User: The target is a nuclease from Rhodobacterales, possibly just one domain of it: MIRAAALALCAAAPAAAQDVVCLGTAPNWSLRITGDTARLRTTREIDFDIPHRARAEGRDWPRALTLIGLRDSAVVVLDRLQCDAHPVTAHVLTQRGTTPILLTGCCEVVR

The starting nanobody, numbered sequentially along its chain, is: QVQLVESGGGLVQAGGSLRLSCAASGFTSPPLFAYWYRQAPGKEREWVAAITVLGSLTEYADSVKGRFTISRDNAKNTVYLQMNSLKPEDTAVYYCYVDQKSPYWGQGTQVTVSA

Modelled complex:
């Protein structure tokens, strides 16, 4: 078998805007990641820039994103763990006031 | 120019079913998230259901889980809420909501569930 995966890698990942969209409960929250920006919706909506991305040392997954907004920050960890029928799980570490919170949910990748 | 128009509300007996529609226009691409909210008289507006653009992720408030199903048809730019096993407690104005850089709300459709 020829390694078609290597050829697909060259063609299958265009530079164009793939969005990652995530949902969770308790309470309802959503996150969209578009290019180098993100929007987190909880009880309010917060826009972030994404100045830094990292992958786990020595691995390709999980991956971490640093989210920086005007008055808020978050760390998003995306992991290739099956989440219901989806290949990606998200964990969002952020704050509600001075109280740290950790949100978790499933993501889909949108072309 | 962006509009959300709900329809399908009405009066129904407890145990019955209704299907709400939210027709969206004026968007250049399908919204990444769509939501249903509801507001009963004298209460705060509450979230009911959410769906992602591809329709593969859905979430529901505990009070409606198992009875309500959110779906969407992007070819028709329409979001649906199938409401089964309706209870008097479900009586409310139901709103479609989309957040694409700005919040967009529909005008609402009344659902009344009689005993």
């Amino acid at each position: 078998m020829i390694r078609a995966a290597a050829l697909a890698l060259c063609a299958a990942a265009p530079a164009a805007a793939q969005d990652v969209v995530c949902l969770g409960t308790a309470p309802n929250w959503s996150l969209r990641i578009t290019g180098d920006t993100a929007r987190l919706r909880t009880t309010r909506e917060i826009d972030f820039d994404i100045p830094h991305r990292a992958r786990a040392e020595g691995r390709d997954w999980p991956r971490a994103l640093t989210l920086i907004g005007l008055r808020d920050s978050a760390v998003v960890v995306l992991d290739r763990l099956q989440c219901d029928a989806h290949p990606v799980t998200a964990h969002v570490l952020t704050q509600r006031g001075t109280t740290p919170i950790l949100l978790t949910g499933c993501c889909e990748v949108v072309r | 120019q962006v509009q959300l128009v709900e329809s399908g509300g009405g009066l129904v007996q407890a145990g019955g079913s209704l299907r709400l529609s939210c027709a969206a226009s004026g968007f250049t691409s399908p919204p990444l998230f769509a939501y249903w909210y509801r507001q009963a008289p004298g209460k705060e507006r509450e979230w009911v259901a959410a769906i992602t653009v591809l329709g593969s992720l859905t979430e529901y408030a505990d009070s409606v889980k198992g009875r309500f199903t959110i779906s969407r048809d992007n070819a028709k730019n329409t979001v649906y809420l199938q409401m089964n096993s309706l209870k008097p407690e479900d009586t409310a104005v139901y709103y479609c909501y989309v957040d694409q850089k700005s919040p967009y709300w529909g005008q609402g459709t009344q659902v009344t569930v009689s005993a």

Reply: All structures and binding effects here are predictions, and none of these nanobodies has been made or tested.

User: In the nanobody's CDR1, Tyr35 hydrogen-bonds to the target's Ser30 and packs against its Arg41. What does Y35F do?

Reply: It is predicted to stabilize the complex, so this variant becomes the working design. Phe35 gives up the hydrogen bond but rests against both Ser30 and Arg41, which suggests that the ring matters more than the hydroxyl. The binder's Asp99 also stops sitting close to the target's Glu45, possibly easing a repulsion.

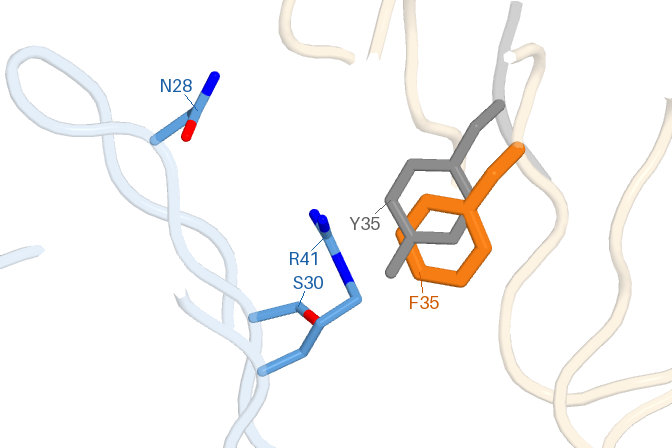
Y35F is shown with the old side chain in gray, the new one in orange, and target residues Asn28, Ser30 and Arg41 in blue. Only one of the repeated predictions is pictured each time, with dashes for its possible hydrogen bonds; only those that persist from model to model count as bonds in the text.

User: What about L32K, L57K and P103I together? Leu32 in CDR1 touches the target's Asp19 and Val21. Leu57 in CDR2 lies against its Leu23, His86 and Cys106 through Glu108, while Pro103 in CDR3 grazes its Arg39.

Reply: This variant is a far poorer predicted binder, with no reliable pose. Putting charged lysines in place of two packing leucines is a plausible cause, but the mutations cannot be judged separately.

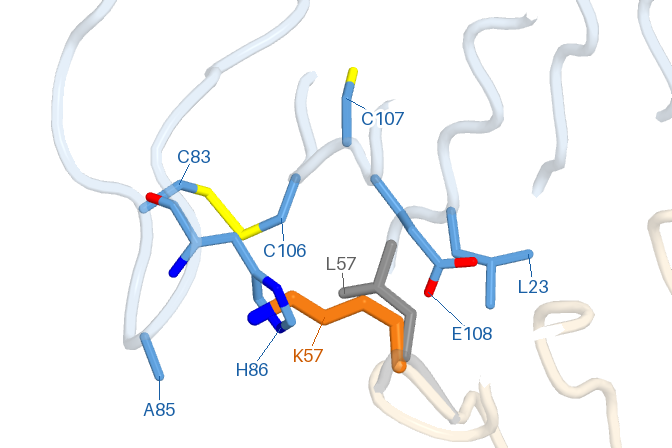
L57K is overlaid on the working design's pose, near target residues including Leu23, His86 and Cys106.

User: Another variant combines A50N and L54F in CDR2 with Y97T in CDR3. Ala50 touches the target's Leu23, Leu54 meets its Glu108 through packing and a backbone hydrogen bond, and Tyr97 hydrogen-bonds to its Glu45.

Reply: The combination is predicted to destabilize the complex severely, and its placement is uncertain. Asparagine may be too polar beside Leu23, and threonine is probably too short to reach Glu45, though neither is tried alone.

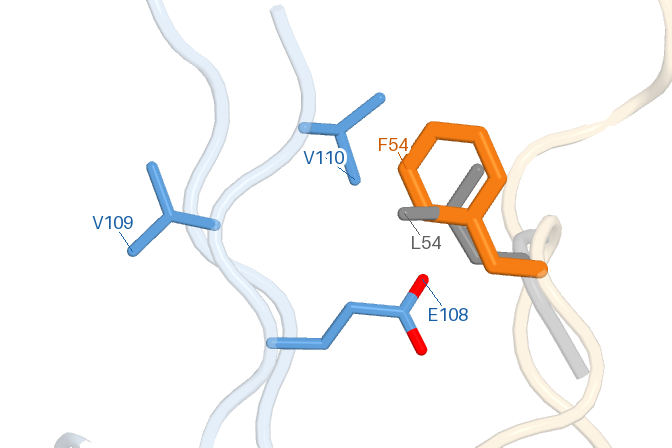
L54F is overlaid on the working design's pose beside the target's Glu108, Val109 and Val110.

User: How do L32Q, S56L and Y97F fare? Leu32 contacts the target's Asp19 and Val21, and Tyr97 bonds to its Glu45. Ser56 in CDR2 makes backbone hydrogen bonds with the target's His86 and Glu108, plus a side-chain bond to Glu108.

Reply: They give a much poorer predicted binder, without a trustworthy pose. Both hydroxyls that bond to target glutamates disappear, and a hydrophobic contact turns polar. Any of these could contribute.

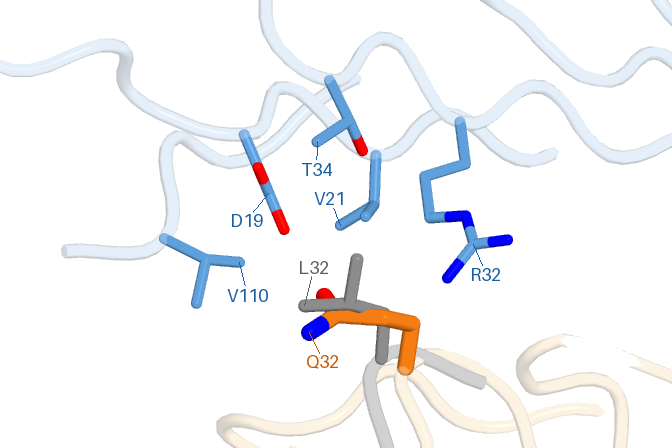
L32Q appears with the target's Asp19, Val21, Arg32, Thr34 and Val110.

User: Lys101 in CDR3 only brushes the target's Arg32 and Arg39. What happens with K101R?

Reply: Predicted binding is essentially unchanged, and the working design keeps its lysine. Arg101 skims the same residues, while the binder's Gln100 loses a backbone hydrogen bond to Arg32. Exchanging positive side chains at the edge of the interface seems to matter little.

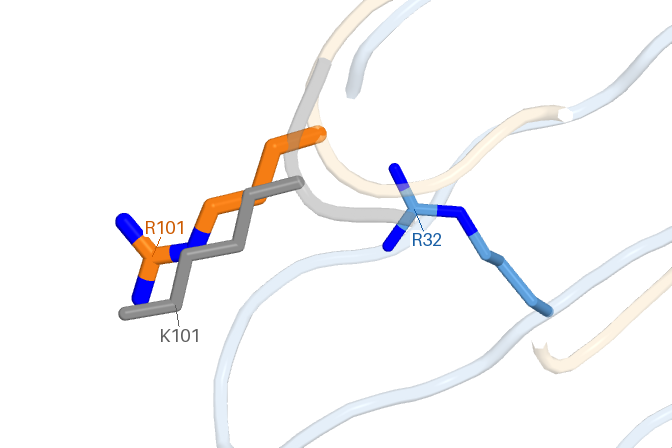
K101R is shown beside the target's Arg32.

User: And V53R? In CDR2, Val53 sits against the target's Val110.

Reply: That mutation is predicted to destabilize the complex sharply. No dependable pose emerges, but a long, charged side chain is probably a poor substitute in a compact contact between valines.

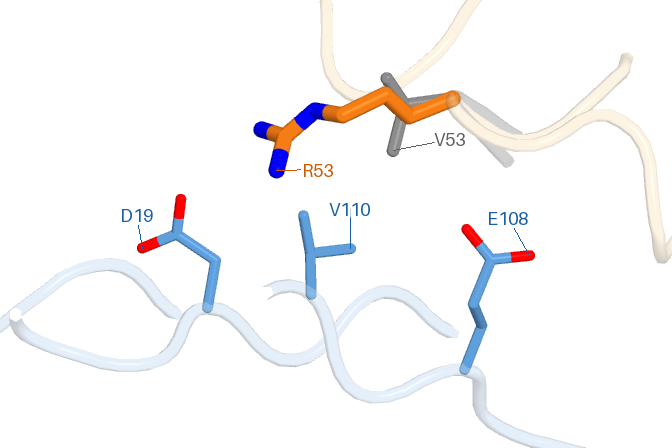
V53R is laid onto the working design's pose near the target's Asp19, Glu108 and Val110.

User: Its neighbor Thr52 packs against the target's Val21 and Leu23 and hydrogen-bonds to its Glu108. What does T52W do?

Reply: The result is a far poorer predicted binder that cannot be placed with confidence. Threonine offers a methyl group for the hydrophobic residues and a hydroxyl for the glutamate. Tryptophan lacks that hydroxyl and is probably too bulky here.

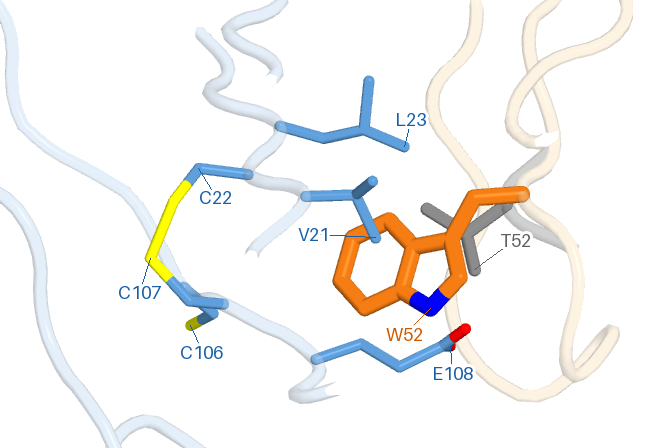
T52W is laid onto the working design's pose among target residues including Val21, Leu23 and Glu108.

User: What about A50D, where the binder's alanine touches the target's Leu23?

Reply: It is predicted to destabilize the complex greatly, leaving the pose unresolved. Pressing a carboxylate against leucine would strip away water without supplying a polar partner. That inference also fits the earlier variant containing the polar Asn50.

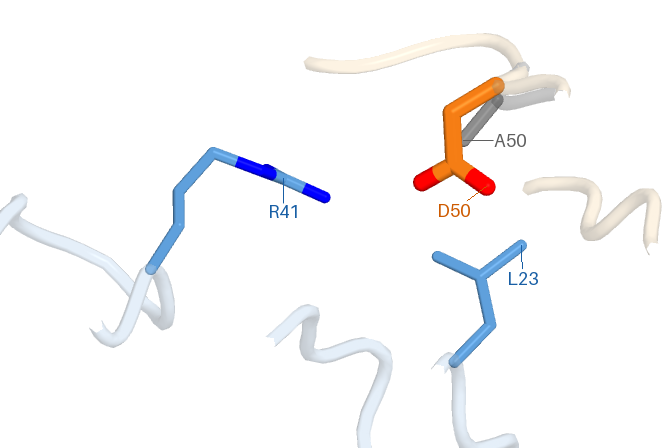
A50D is overlaid on the working design's pose with the target's Leu23 and Arg41.

User: Leu57 spans the target's Leu23, His86, Cys106, Cys107 and Glu108. How does L57G turn out?

Reply: The glycine variant is a much poorer predicted binder, with no convincing pose. Removing the side chain probably empties a broad packing site and may loosen CDR2. Together with the variant containing Lys57, this suggests a need for hydrophobic bulk.

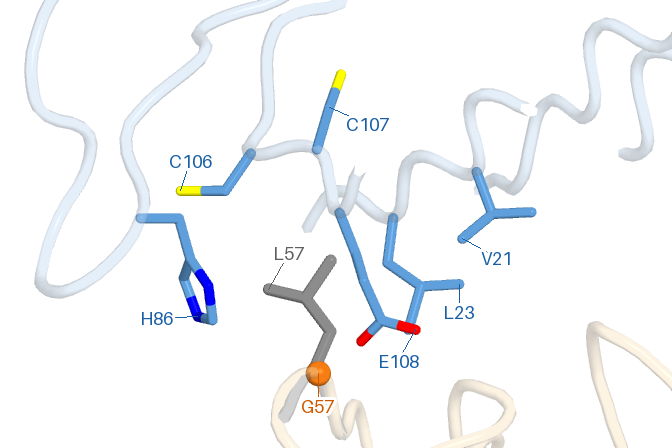
L57G is overlaid on the working design's pose near target residues including Leu23, His86 and Cys107.

User: Leu54 packs against the target's Glu108 and bonds to it through the backbone. What does L54R change?

Reply: Predicted binding stays about level, so the mutation is not carried forward. Arg54 retains those contacts and hydrogen-bonds to the backbone of the target's Val109. The binder's Ser56 gains a bond to the target's His86, but Asp99 again lies near the like-charged Glu45. These effects may cancel, and a backbone bond can plausibly survive different side chains.

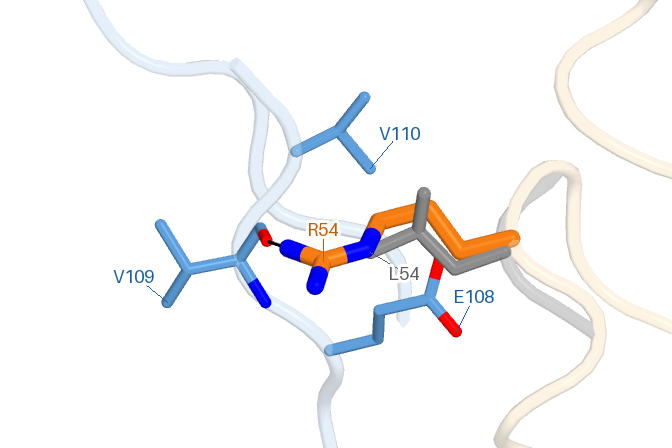
L54R is shown with the target's Glu108, Val109 and Val110.

User: What does L32T do alone, given that the binder's leucine contacts the target's Asp19 and Val21?

Reply: A large destabilization of the complex is predicted, and the pose is unreliable. The shorter, more polar threonine may lose hydrophobic packing or alter the shape of CDR1. Every replacement tried here is more polar than leucine, and this one shows that changing the position alone can be costly.

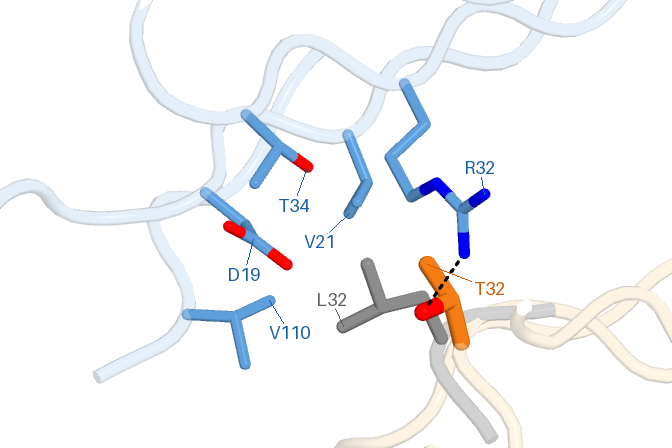
L32T appears among the target's Asp19, Val21, Arg32, Thr34 and Val110.

User: Consider F35G, G55S and S56A. Phe35 rests on the target's Ser30 and Arg41, Gly55 in CDR2 grazes its Glu108, and Ser56 bonds to its His86 and Glu108.

Reply: Together they make a far poorer predicted binder, with no credible placement. The variant loses an aromatic ring, a hydrogen-bonding hydroxyl and a glycine that may help the loop turn. Their separate costs are unknown.

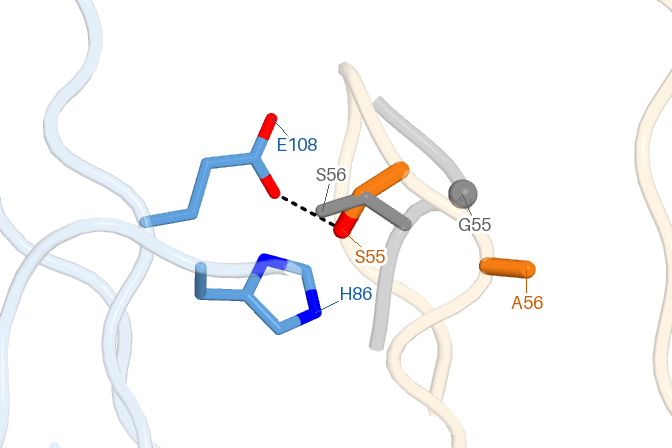
S56A and G55S are shown near the target's His86 and Glu108.

User: What about F33W, G55R and E59H? Phe33 in CDR1 covers the target's Val21 through Leu23 and Ser30 through Arg32. Gly55 just reaches its Glu108, and Glu59 in CDR2 lies along its Leu23, Gly24 and Thr25.

Reply: This set is predicted to destabilize the complex heavily and yields no reliable pose. Tryptophan could overcrowd the target's strands, but the other mutations may be responsible too.

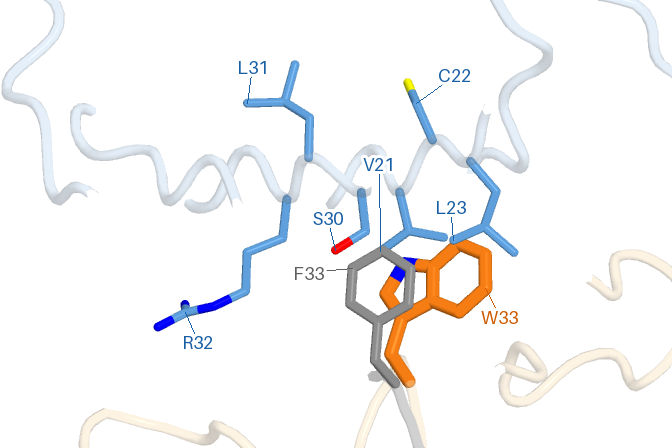
F33W is laid onto the working design's pose over target residues including Val21, Leu23, Ser30 and Arg32.

User: And F33L, replacing the same phenylalanine that lies across the target's Val21 through Leu23 and Ser30 through Arg32?

Reply: This variant is a much better predicted binder and becomes the working design. Leu33 packs only against Val21 and Leu23. Elsewhere, the binder's framework Trp47 gains contact with the target's Trp29, and Val53 gains a backbone hydrogen bond to Glu108. The binder's Leu32 loses touch with Val21, and its Gln100 loses the backbone bond to the target's Arg32.

The smaller hydrophobic side chain may let the whole nanobody settle more comfortably, even though it touches less of the target itself.

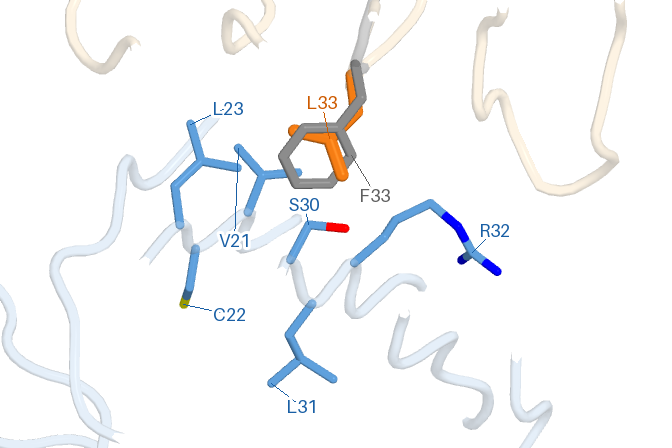
F33L is shown against target residues including Val21, Leu23, Ser30 and Arg32.

User: What do L33M, L54H and G55R do? Leu33 packs against the target's Val21 and Leu23, Leu54 packs against and backbone-bonds to its Glu108, and Gly55 brushes that glutamate.

Reply: They are predicted to destabilize the complex, so the working design stays. Met33 keeps Val21 but trades Leu23 for the target's Ser30 and Arg32. His54 retains the Glu108 contacts and adds Val110, while Arg55 hardly engages Glu108. The binder's Val53 loses its backbone bond to Glu108. That loss and the missing Leu23 contact may explain the decline, though no single mutation can be blamed.

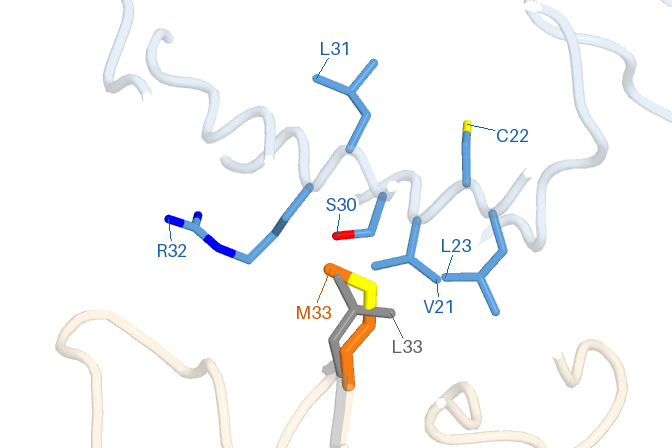
L33M appears with target residues including Val21, Leu23, Ser30 and Arg32.

User: How about L54Q, E59S and K101R? Leu54 has its packing and backbone bond with the target's Glu108, Glu59 lies along its Leu23 through Thr25, and Lys101 skims its Arg32, Thr34 and Arg39.

Reply: The combination is predicted to stabilize the complex and becomes the working design. Gln54 preserves the Glu108 contacts, Ser59 only grazes Leu23 through Thr25 and Asn28, and Arg101 forms a backbone hydrogen bond with Arg39. The binder's Leu33 also gains contact with the target's Arg32.

The new contacts may help, as may removing a charge beside Leu23. K101R alone made little difference in an earlier design, so the credit cannot be assigned to one mutation.

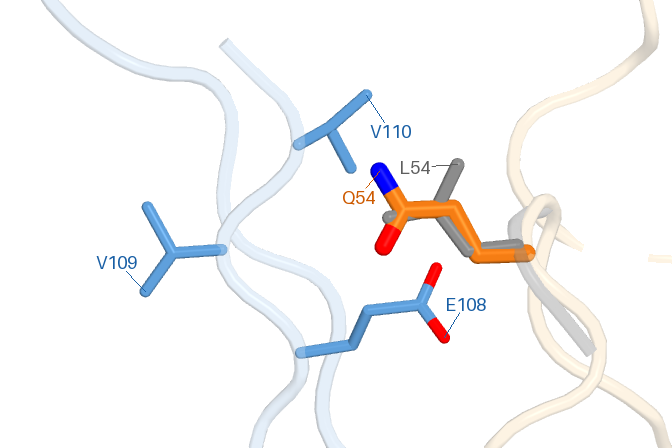
L54Q is shown beside the target's Glu108, Val109 and Val110.

User: Which design is best overall?

Reply: The one carrying F33L, Y35F, L54Q, E59S and K101R is a far better predicted binder than the start, with a confidently modelled interface. Its sequence is: QVQLVESGGGLVQAGGSLRLSCAASGFTSPPLLAFWYRQAPGKEREWVAAITVQGSLTSYADSVKGRFTISRDNAKNTVYLQMNSLKPEDTAVYYCYVDQRSPYWGQGTQVTVSA

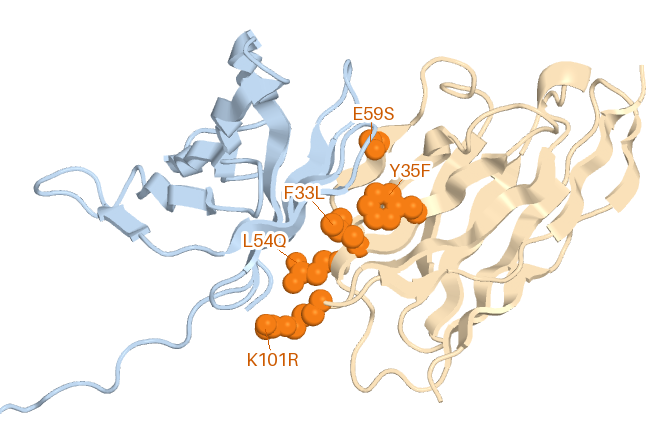
The whole final complex has the target in pale blue and the binder in pale orange, with side chains that differ from the start as orange spheres.

User: What does this target want from a binder?

Reply: The predictions favor modestly sized side chains over the target's Val21 and Leu23: the binder's Leu33, Ala50, Thr52 and Leu57. They also favor hydrophobic Leu32 and Val53 beside the target's Val110, and phenylalanine over tyrosine at binder position 35, against Ser30 and Arg41.

The target's Glu108 anchors CDR2 in the model, bonding to the hydroxyls of Thr52 and Ser56 and through backbone bonds at positions 53, 54 and 56. Position 54 tolerates arginine or glutamine as well as leucine. The binder's Tyr37 and Tyr97 hydrogen-bond to the target's Arg41, Tyr97 also bonds to Glu45, Asp99 forms salt bridges with Arg32 and Arg39, and Trp47 packs against Asn28 and Trp29. None of these four binder residues is varied alone, so their individual importance is uncertain.

The predictions disfavor charge at binder positions 50 and 53, a bulky ring at 52, a short polar residue at 32, and removal of the side chain at 57.